# Minibinder variants against a Sphingomonas DUF6894 protein

The target is a DUF6894 domain-containing protein from Sphingomonas.

Target sequence: MPRYRFQIALRGEVIEDHEGIELAHRAAAIEHAIVAMREMLAEDIRQGCVDLTMRIEIIEGCGATVHVADCAEAMAAGTMPARRRA

Starting binder: SLSREERLRRNSEILRGRYEVPGFPEEAFAAARAEVAERLGGDSPGIIDLIAPVAALADEGETPEKRRRVLERVVEQNPDLSEAARALLAEILQ

In silico complex, binder last:
Amino acid sequence: MPRYRFQIALRGEVIEDHEGIELAHRAAAIEHAIVAMREMLAEDIRQGCVDLTMRIEIIEGCGATVHVADCAEAMAAGTMPARRRA
Amino acid sequence: SLSREERLRRNSEILRGRYEVPGFPEEAFAAARAEVAERLGGDSPGIIDLIAPVAALADEGETPEKRRRVLERVVEQNPDLSEAARALLAEILQ
Repeated sequence: MPRYRFQIALRGEVIEDHEGIELAHRAAAIEHAIVAMREMLAEDIRQGCVDLTMRIEIIEGCGATVHVADCAEAMAAGTMPARRRA
Repeated sequence: SLSREERLRRNSEILRGRYEVPGFPEEAFAAARAEVAERLGGDSPGIIDLIAPVAALADEGETPEKRRRVLERVVEQNPDLSEAARALLAEILQ
């Protein structure tokens, strides 16, 4: 299965993902990022510190960015399935 | 409260499934989205999608102080909010 890396960016700060996650395909990686962003946003709201500028850059393998997910996209998505835990 | 760097690290661990948080309230969000859309029919879908999660999670904020911070942050991050949208947010976050 392809490996996808997820770089989280917020107001010019970036946290890189050197490990990545094996997922079946690009659409699965996008879904994973959207589900995670919804969880992150909810937790931020619960704690009284919301940042709507957050983005997740999705990188396939060693090189290409295949998608950049933002909060607007995450909130526009329909009902999401529960995220699988390893 | 957590610094920006600490929130990024937490979010990285959430993404990897190594930090347990309550799930996103999908049913409450869908209900809030419909209500906000009805009240703000003149606002863009993006504004409705921004306010809806705040409305869905308003009662999960533990204190009036935390709710006021959310209002303050949303207004700061969205200077173009309509008067109606700002009034609705203030109502939700009281």

All structures and binding effects described here are computed predictions, not measurements.

Trial 1. Introduced into the starting binder, E5->H + R7->W leaves predicted affinity about the same. Binder H5 hydrogen-bonds to target E13, while W7 exchanges contact with target C49 for L10, D44, D51 and M54, hydrogen-bonding to D44. These added helix 1 contacts bring no clear benefit, and the starting design remains the incumbent.

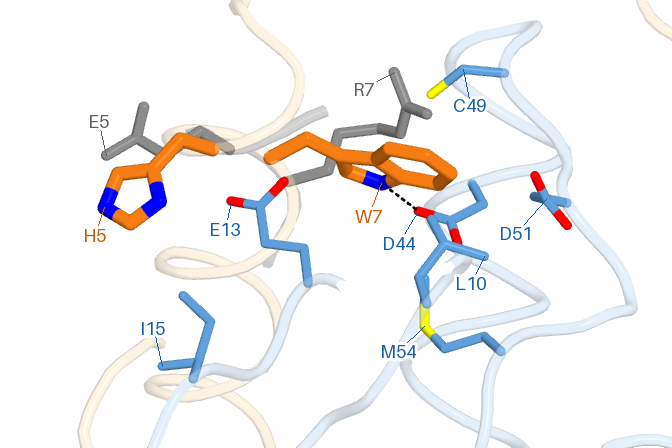
E5->H + R7->W near target L10, E13, D44 and M54, with old side chains gray, new ones orange and target residues blue. Each close-up shows one of several predicted models, with close polar atoms joined by dashes; only those that persist from model to model count as bonds in the text.

Trial 2. The model suggests that L57->Y leaves affinity far lower than before. In helix 3, leucine rests against target A42, I45 and R46. Tyrosine loses A42, and target R46 loses its backbone hydrogen bond with binder G23 and its salt bridge with binder E60. The ring is probably too bulky here, and leucine stays.

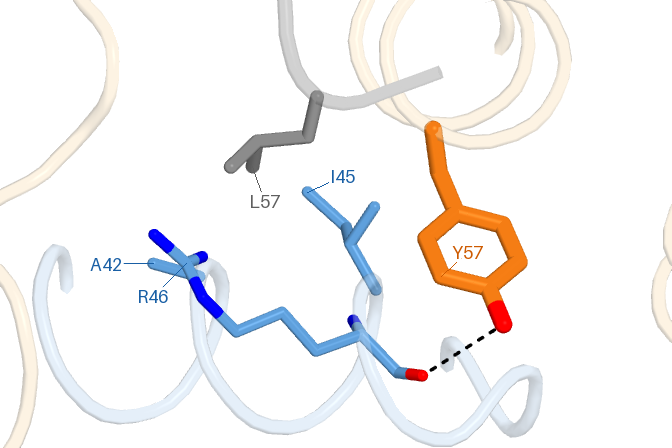
L57->Y beside target A42, I45 and R46.

Trial 3. The V21->A variant is predicted to engage the target more strongly than the incumbent does. Valine in this loop lies against target E39 and E43, whereas alanine only grazes E43. Binder I14 now reaches target E39 and binder Y19 reaches target E43, so the smaller side chain may make room for its neighbors. The change is carried forward.

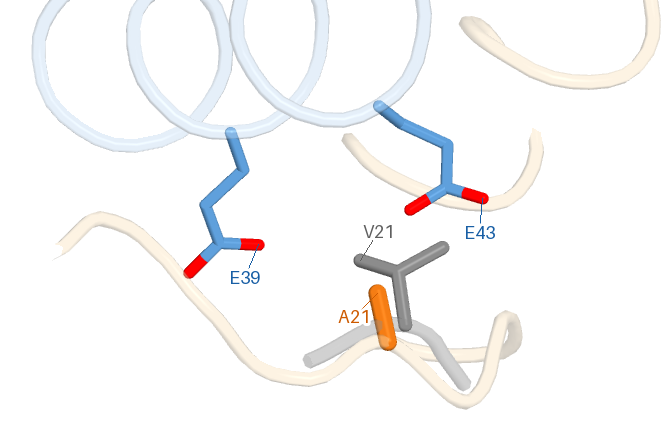
V21->A beside target E39 and E43.

Trial 4. For R7->N + F24->Q, the computed verdict is a severely impaired binder. In the incumbent, R7 only brushes the target, while the loop residue F24 lies against target R38 and M75. The variant cannot be placed reliably on the target, so no new contacts explain the result. Neither change is kept.

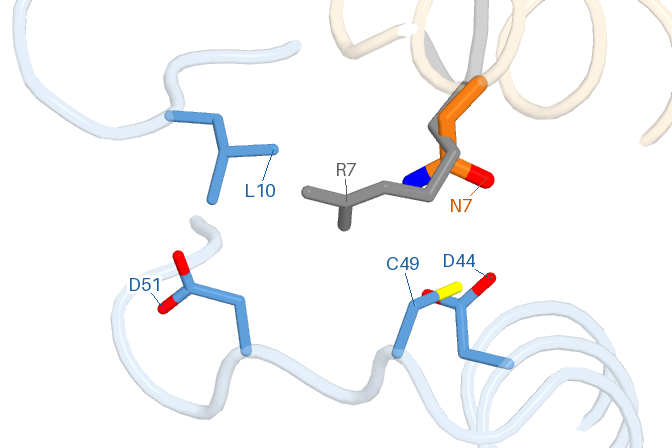
R7->N with target L10, D44, C49 and D51.

Trial 5. Taken as a pair, L50->K + R73->M appears binding-neutral in the model. Lysine in helix 3 preserves leucine's contact with target L52, plausibly through its aliphatic stem. Methionine in helix 4 settles against target C49 and V50, which arginine hardly reaches. Contacts elsewhere are both gained and lost, and the incumbent stands.

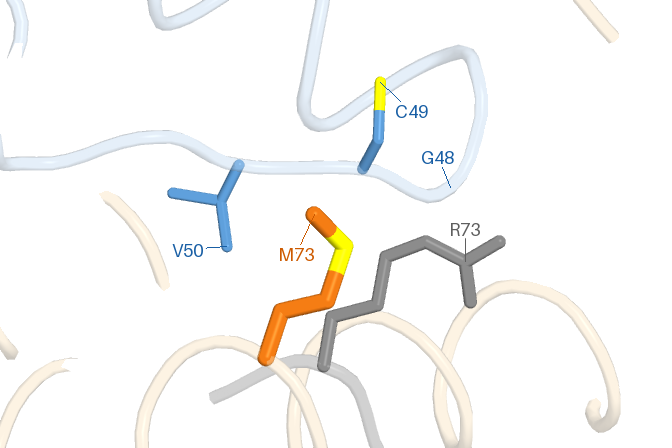
R73->M beside target G48, C49 and V50.

Trial 6. Against the target, D49->E + P53->L is predicted to perform better than the incumbent. Binder E49 keeps target M75 and adds A76, while position 53 moves from target M75 to I45. Leucine offers more hydrophobic surface, and removing proline may steady helix 3, although neither change is tested alone. Both are carried forward.

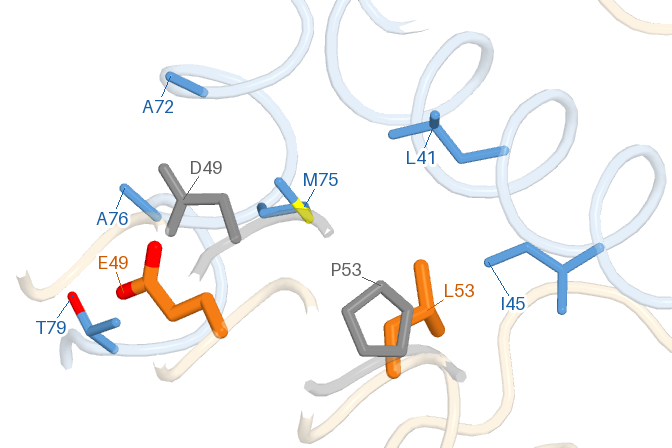
D49->E + P53->L near target I45, M75 and A76.

Trial 7. Introduced into the binder, P22->Q + F24->V severely compromises predicted affinity. Binder Q22 still meets target R46 and adds a backbone hydrogen bond to E43, and V24 still meets target R38. Farther away, binder R7 loses its salt bridge to target D51. The loop may need proline's rigidity or phenylalanine's bulk, and the pair is dropped.

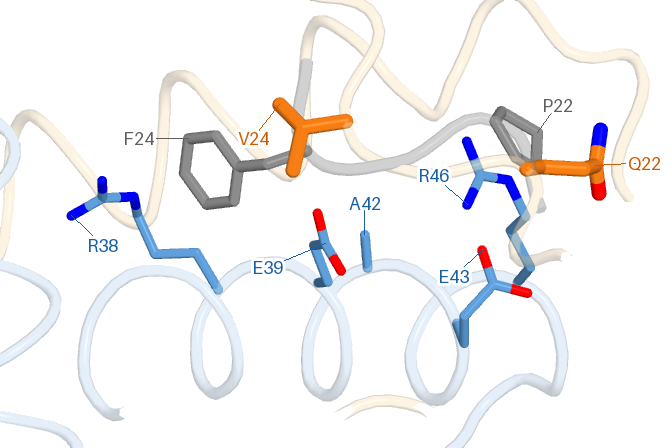
P22->Q + F24->V near target R38, E43 and R46.

Trial 8. Modelling suggests that G23->Y lowers affinity. Tyrosine retains the backbone hydrogen bond to target R46 and adds further bonding and packing there, but binder R7 loses its contacts with target L10 and D51. Glycine may allow a loop shape that seats the rest of the binder better, and it is retained.

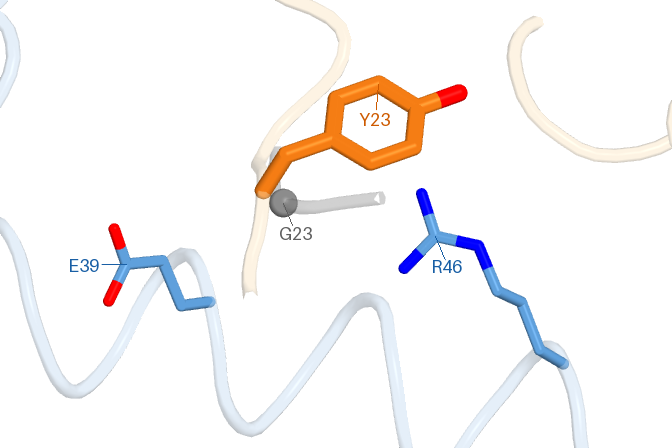
G23->Y beside target E39 and R46.

Trial 9. The R10->Y + R69->Y variant is expected to engage the target far less strongly than the incumbent does. In helix 1, Y10 replaces a salt bridge to target D44 with a hydrogen bond and no longer hydrogen-bonds to Q47. In helix 4, Y69 touches target G48 without arginine's bond to its backbone. Either polar loss could be responsible, and both arginines stay.

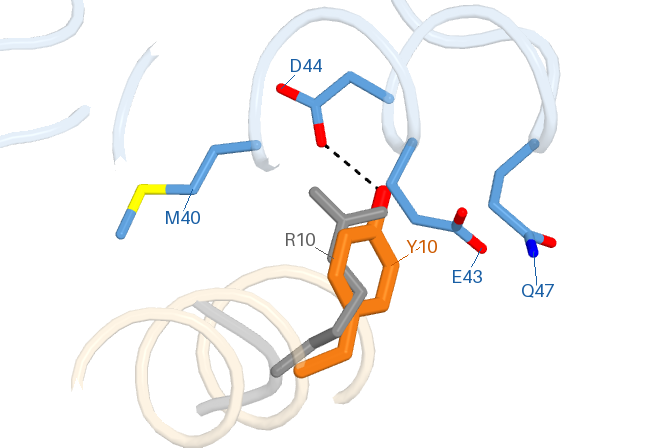
R10->Y beside target M40, E43, D44 and Q47.

Trial 10. For R4->P + G61->I, the predicted verdict is an improved binder. Proline near the start of helix 1 largely withdraws from target L10, R11 and E13, removing a positive charge near R11. The loop residue I61 reaches target I45, where glycine has no steady contact. Reduced repulsion, added hydrophobic packing or both may help, and this variant becomes the incumbent.

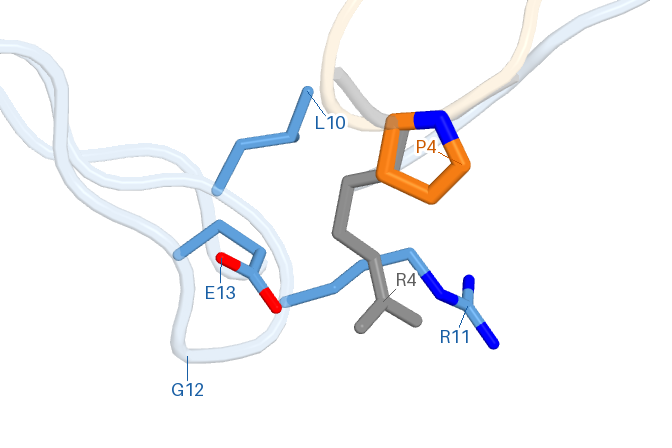
R4->P beside target L10, R11 and E13.

Trial 11. Taken on its own, R33->Q appears neutral for predicted binding. Arginine in helix 2 leans on target T79, while glutamine makes no lasting contact. That interaction therefore seems dispensable, and the incumbent is unchanged.

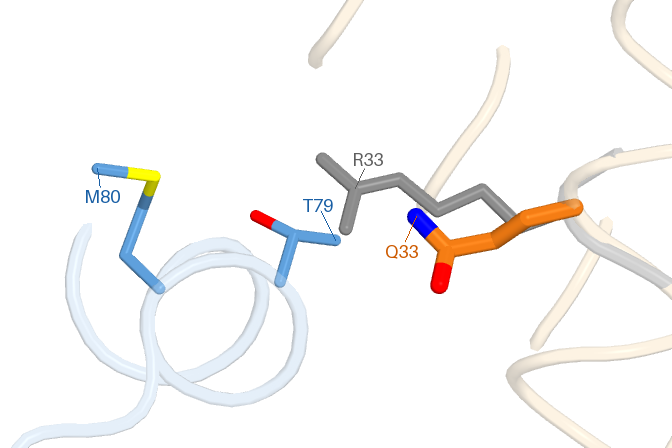
R33->Q with target T79 and M80.

Trial 12. Against the target, R16->V + Y19->K performs worse than the incumbent in the model. At the end of helix 1, R16 forms salt bridges with target D17 and E19 and hydrogen-bonds to the G20 backbone. The loop residue Y19 hydrogen-bonds to target E43 and Q47. Neither replacement holds a steady contact, which probably explains the decline, and neither is kept.

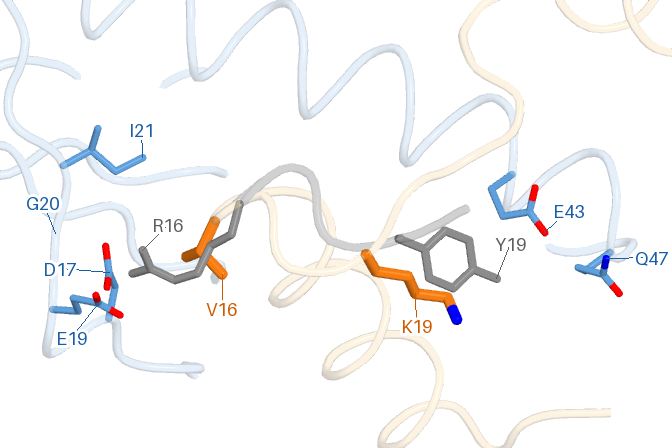
R16->V + Y19->K with target D17, E19, E43 and Q47.

Trial 13. Introducing N11->V + R16->N compromises computed affinity. In helix 1, V11 keeps target I8 and M40 and adds M54, but N16 gives up arginine's salt bridges and merely skims target I21. As in trial 12, losing the charge opposite target D17 and E19 is a likely cause, though it is not isolated. The incumbent stands.

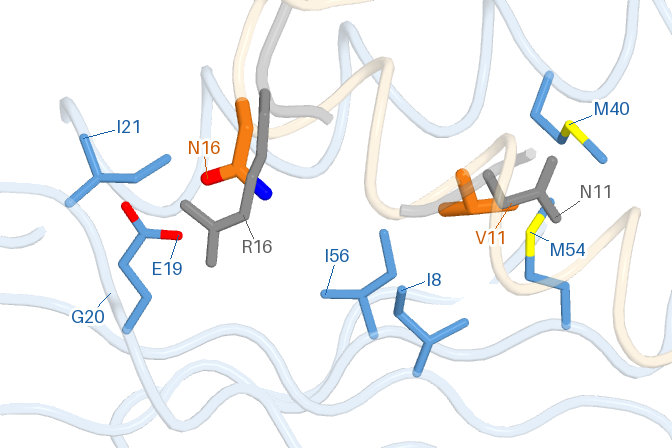
N11->V + R16->N near target I8, E19, I21, M40 and M54.

Trial 14. The model suggests that P4->L leaves affinity about where it was. Leucine regains the contacts with target L10, R11 and E13 that the original arginine makes, while binder L8 loses target A9 and V14. Packing from position 4 seems to offer little net benefit, and proline stays.

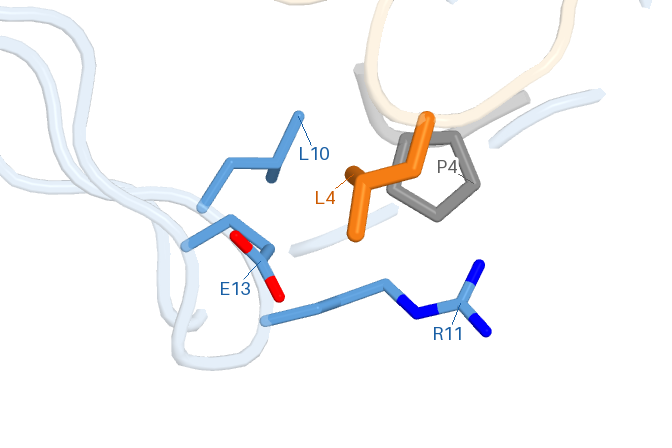
P4->L beside target L10, R11 and E13.

Trial 15. The E60->L variant is predicted to engage the target about as strongly as the incumbent does. Leucine in helix 3 still lies along target R46 but cannot form glutamate's salt bridge. This suggests that losing the bridge does not by itself explain trial 2. The change is not adopted.

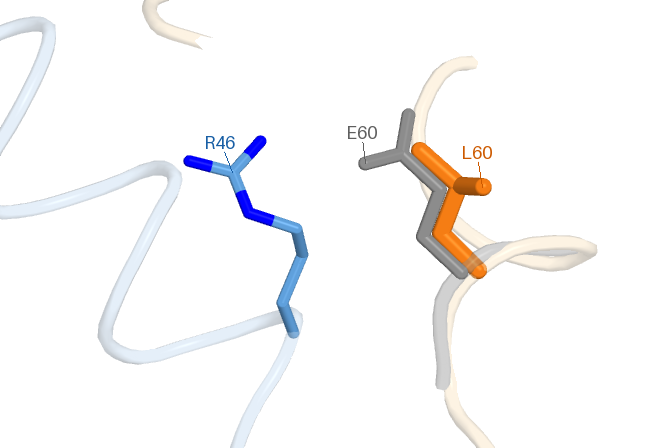
E60->L beside target R46.

Trial 16. For F24->Q + E49->I, the modelled verdict is a greatly impaired binder. Binder Q24 stays against target R38 and adds a hydrogen bond, while I49 keeps target M75 but loses A76. Alongside trials 4 and 7, this points to a need for the aromatic ring at position 24, although a second change always accompanies its loss. The pair is dropped.

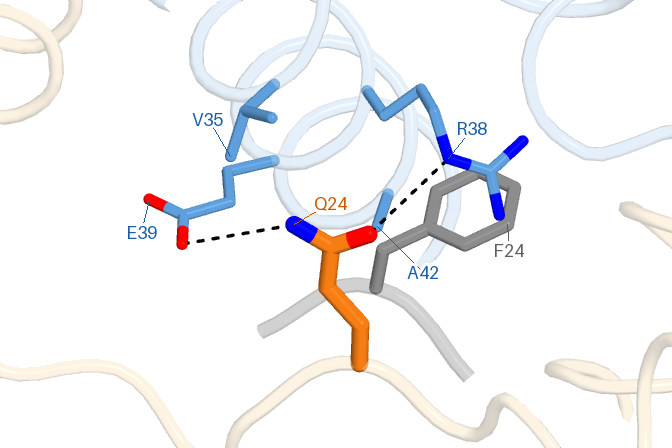
F24->Q beside target V35, R38, E39 and A42.

Trial 17. Taken together, L15->T + P22->Y appears to disfavor predicted binding. In helix 1, L15 nestles among target F6, H32, A36 and M40. Threonine keeps F6 and the backbone bond to H32 and picks up I8, but loses A36 and M40. Binder Y22 still meets target R46. A small polar residue may fill the hydrophobic site poorly, though the loop change could also contribute. Neither is kept.

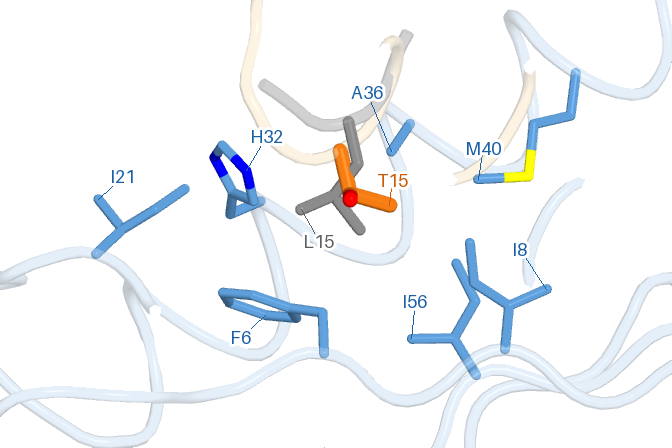
L15->T among target F6, I8, H32, A36 and M40.

Trial 18. Against the target, I61->Y is predicted to perform worse than the incumbent. Tyrosine still touches target I45, but binder L53 loses target M75. The larger ring may disturb nearby packing, and isoleucine stays.

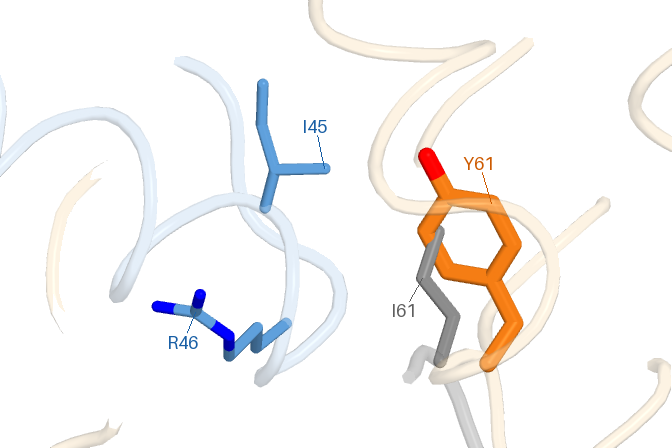
I61->Y beside target I45 and R46.

The best design overall is the trial 10 variant, carrying R4->P + V21->A + D49->E + P53->L + G61->I. It is predicted to bind far better than the starting design, and its interface is modelled with confidence.

Final binder: SLSPEERLRRNSEILRGRYEAPGFPEEAFAAARAEVAERLGGDSPGIIELIALVAALADEIETPEKRRRVLERVVEQNPDLSEAARALLAEILQ

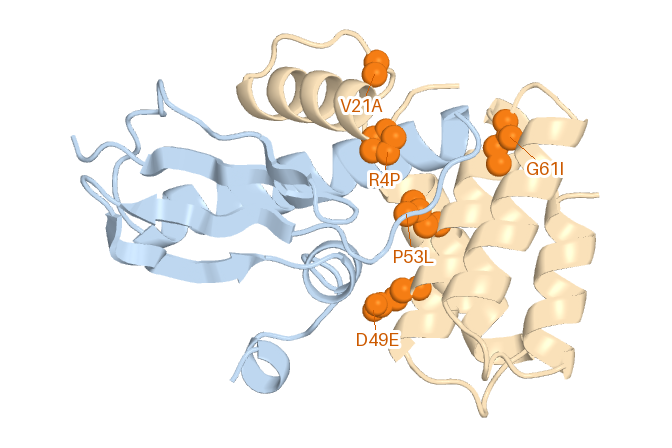
The whole final complex, with the target pale blue, the binder pale orange and side chains that differ from the start as orange spheres.

The predictions favor a helix 1 that sets hydrophobic L8, I14 and L15 against the target surface around F6, I8 and M40. Beside these, they favor positive R10 and R16 opposite target D44, D17 and E19, with binder Y19 hydrogen-bonding to target E43 and Q47. The preferred loop has a small residue at 21, glycine at 23 and phenylalanine at 24. Aliphatic L53, L57 and I61 suit target I45, while binder E49 reaches target M75 and A76. Several of these preferences rest on paired changes or on contacts alone.

Binder positions 5, 33, 50, 60 and 73 tolerate the replacements tried, and position 4 accepts proline or leucine. The predictions argue against tyrosine at 23, 57 or 61 and, less directly, against removing F24, L15 or the arginines at 10 and 16, even when the replacement adds a contact of its own.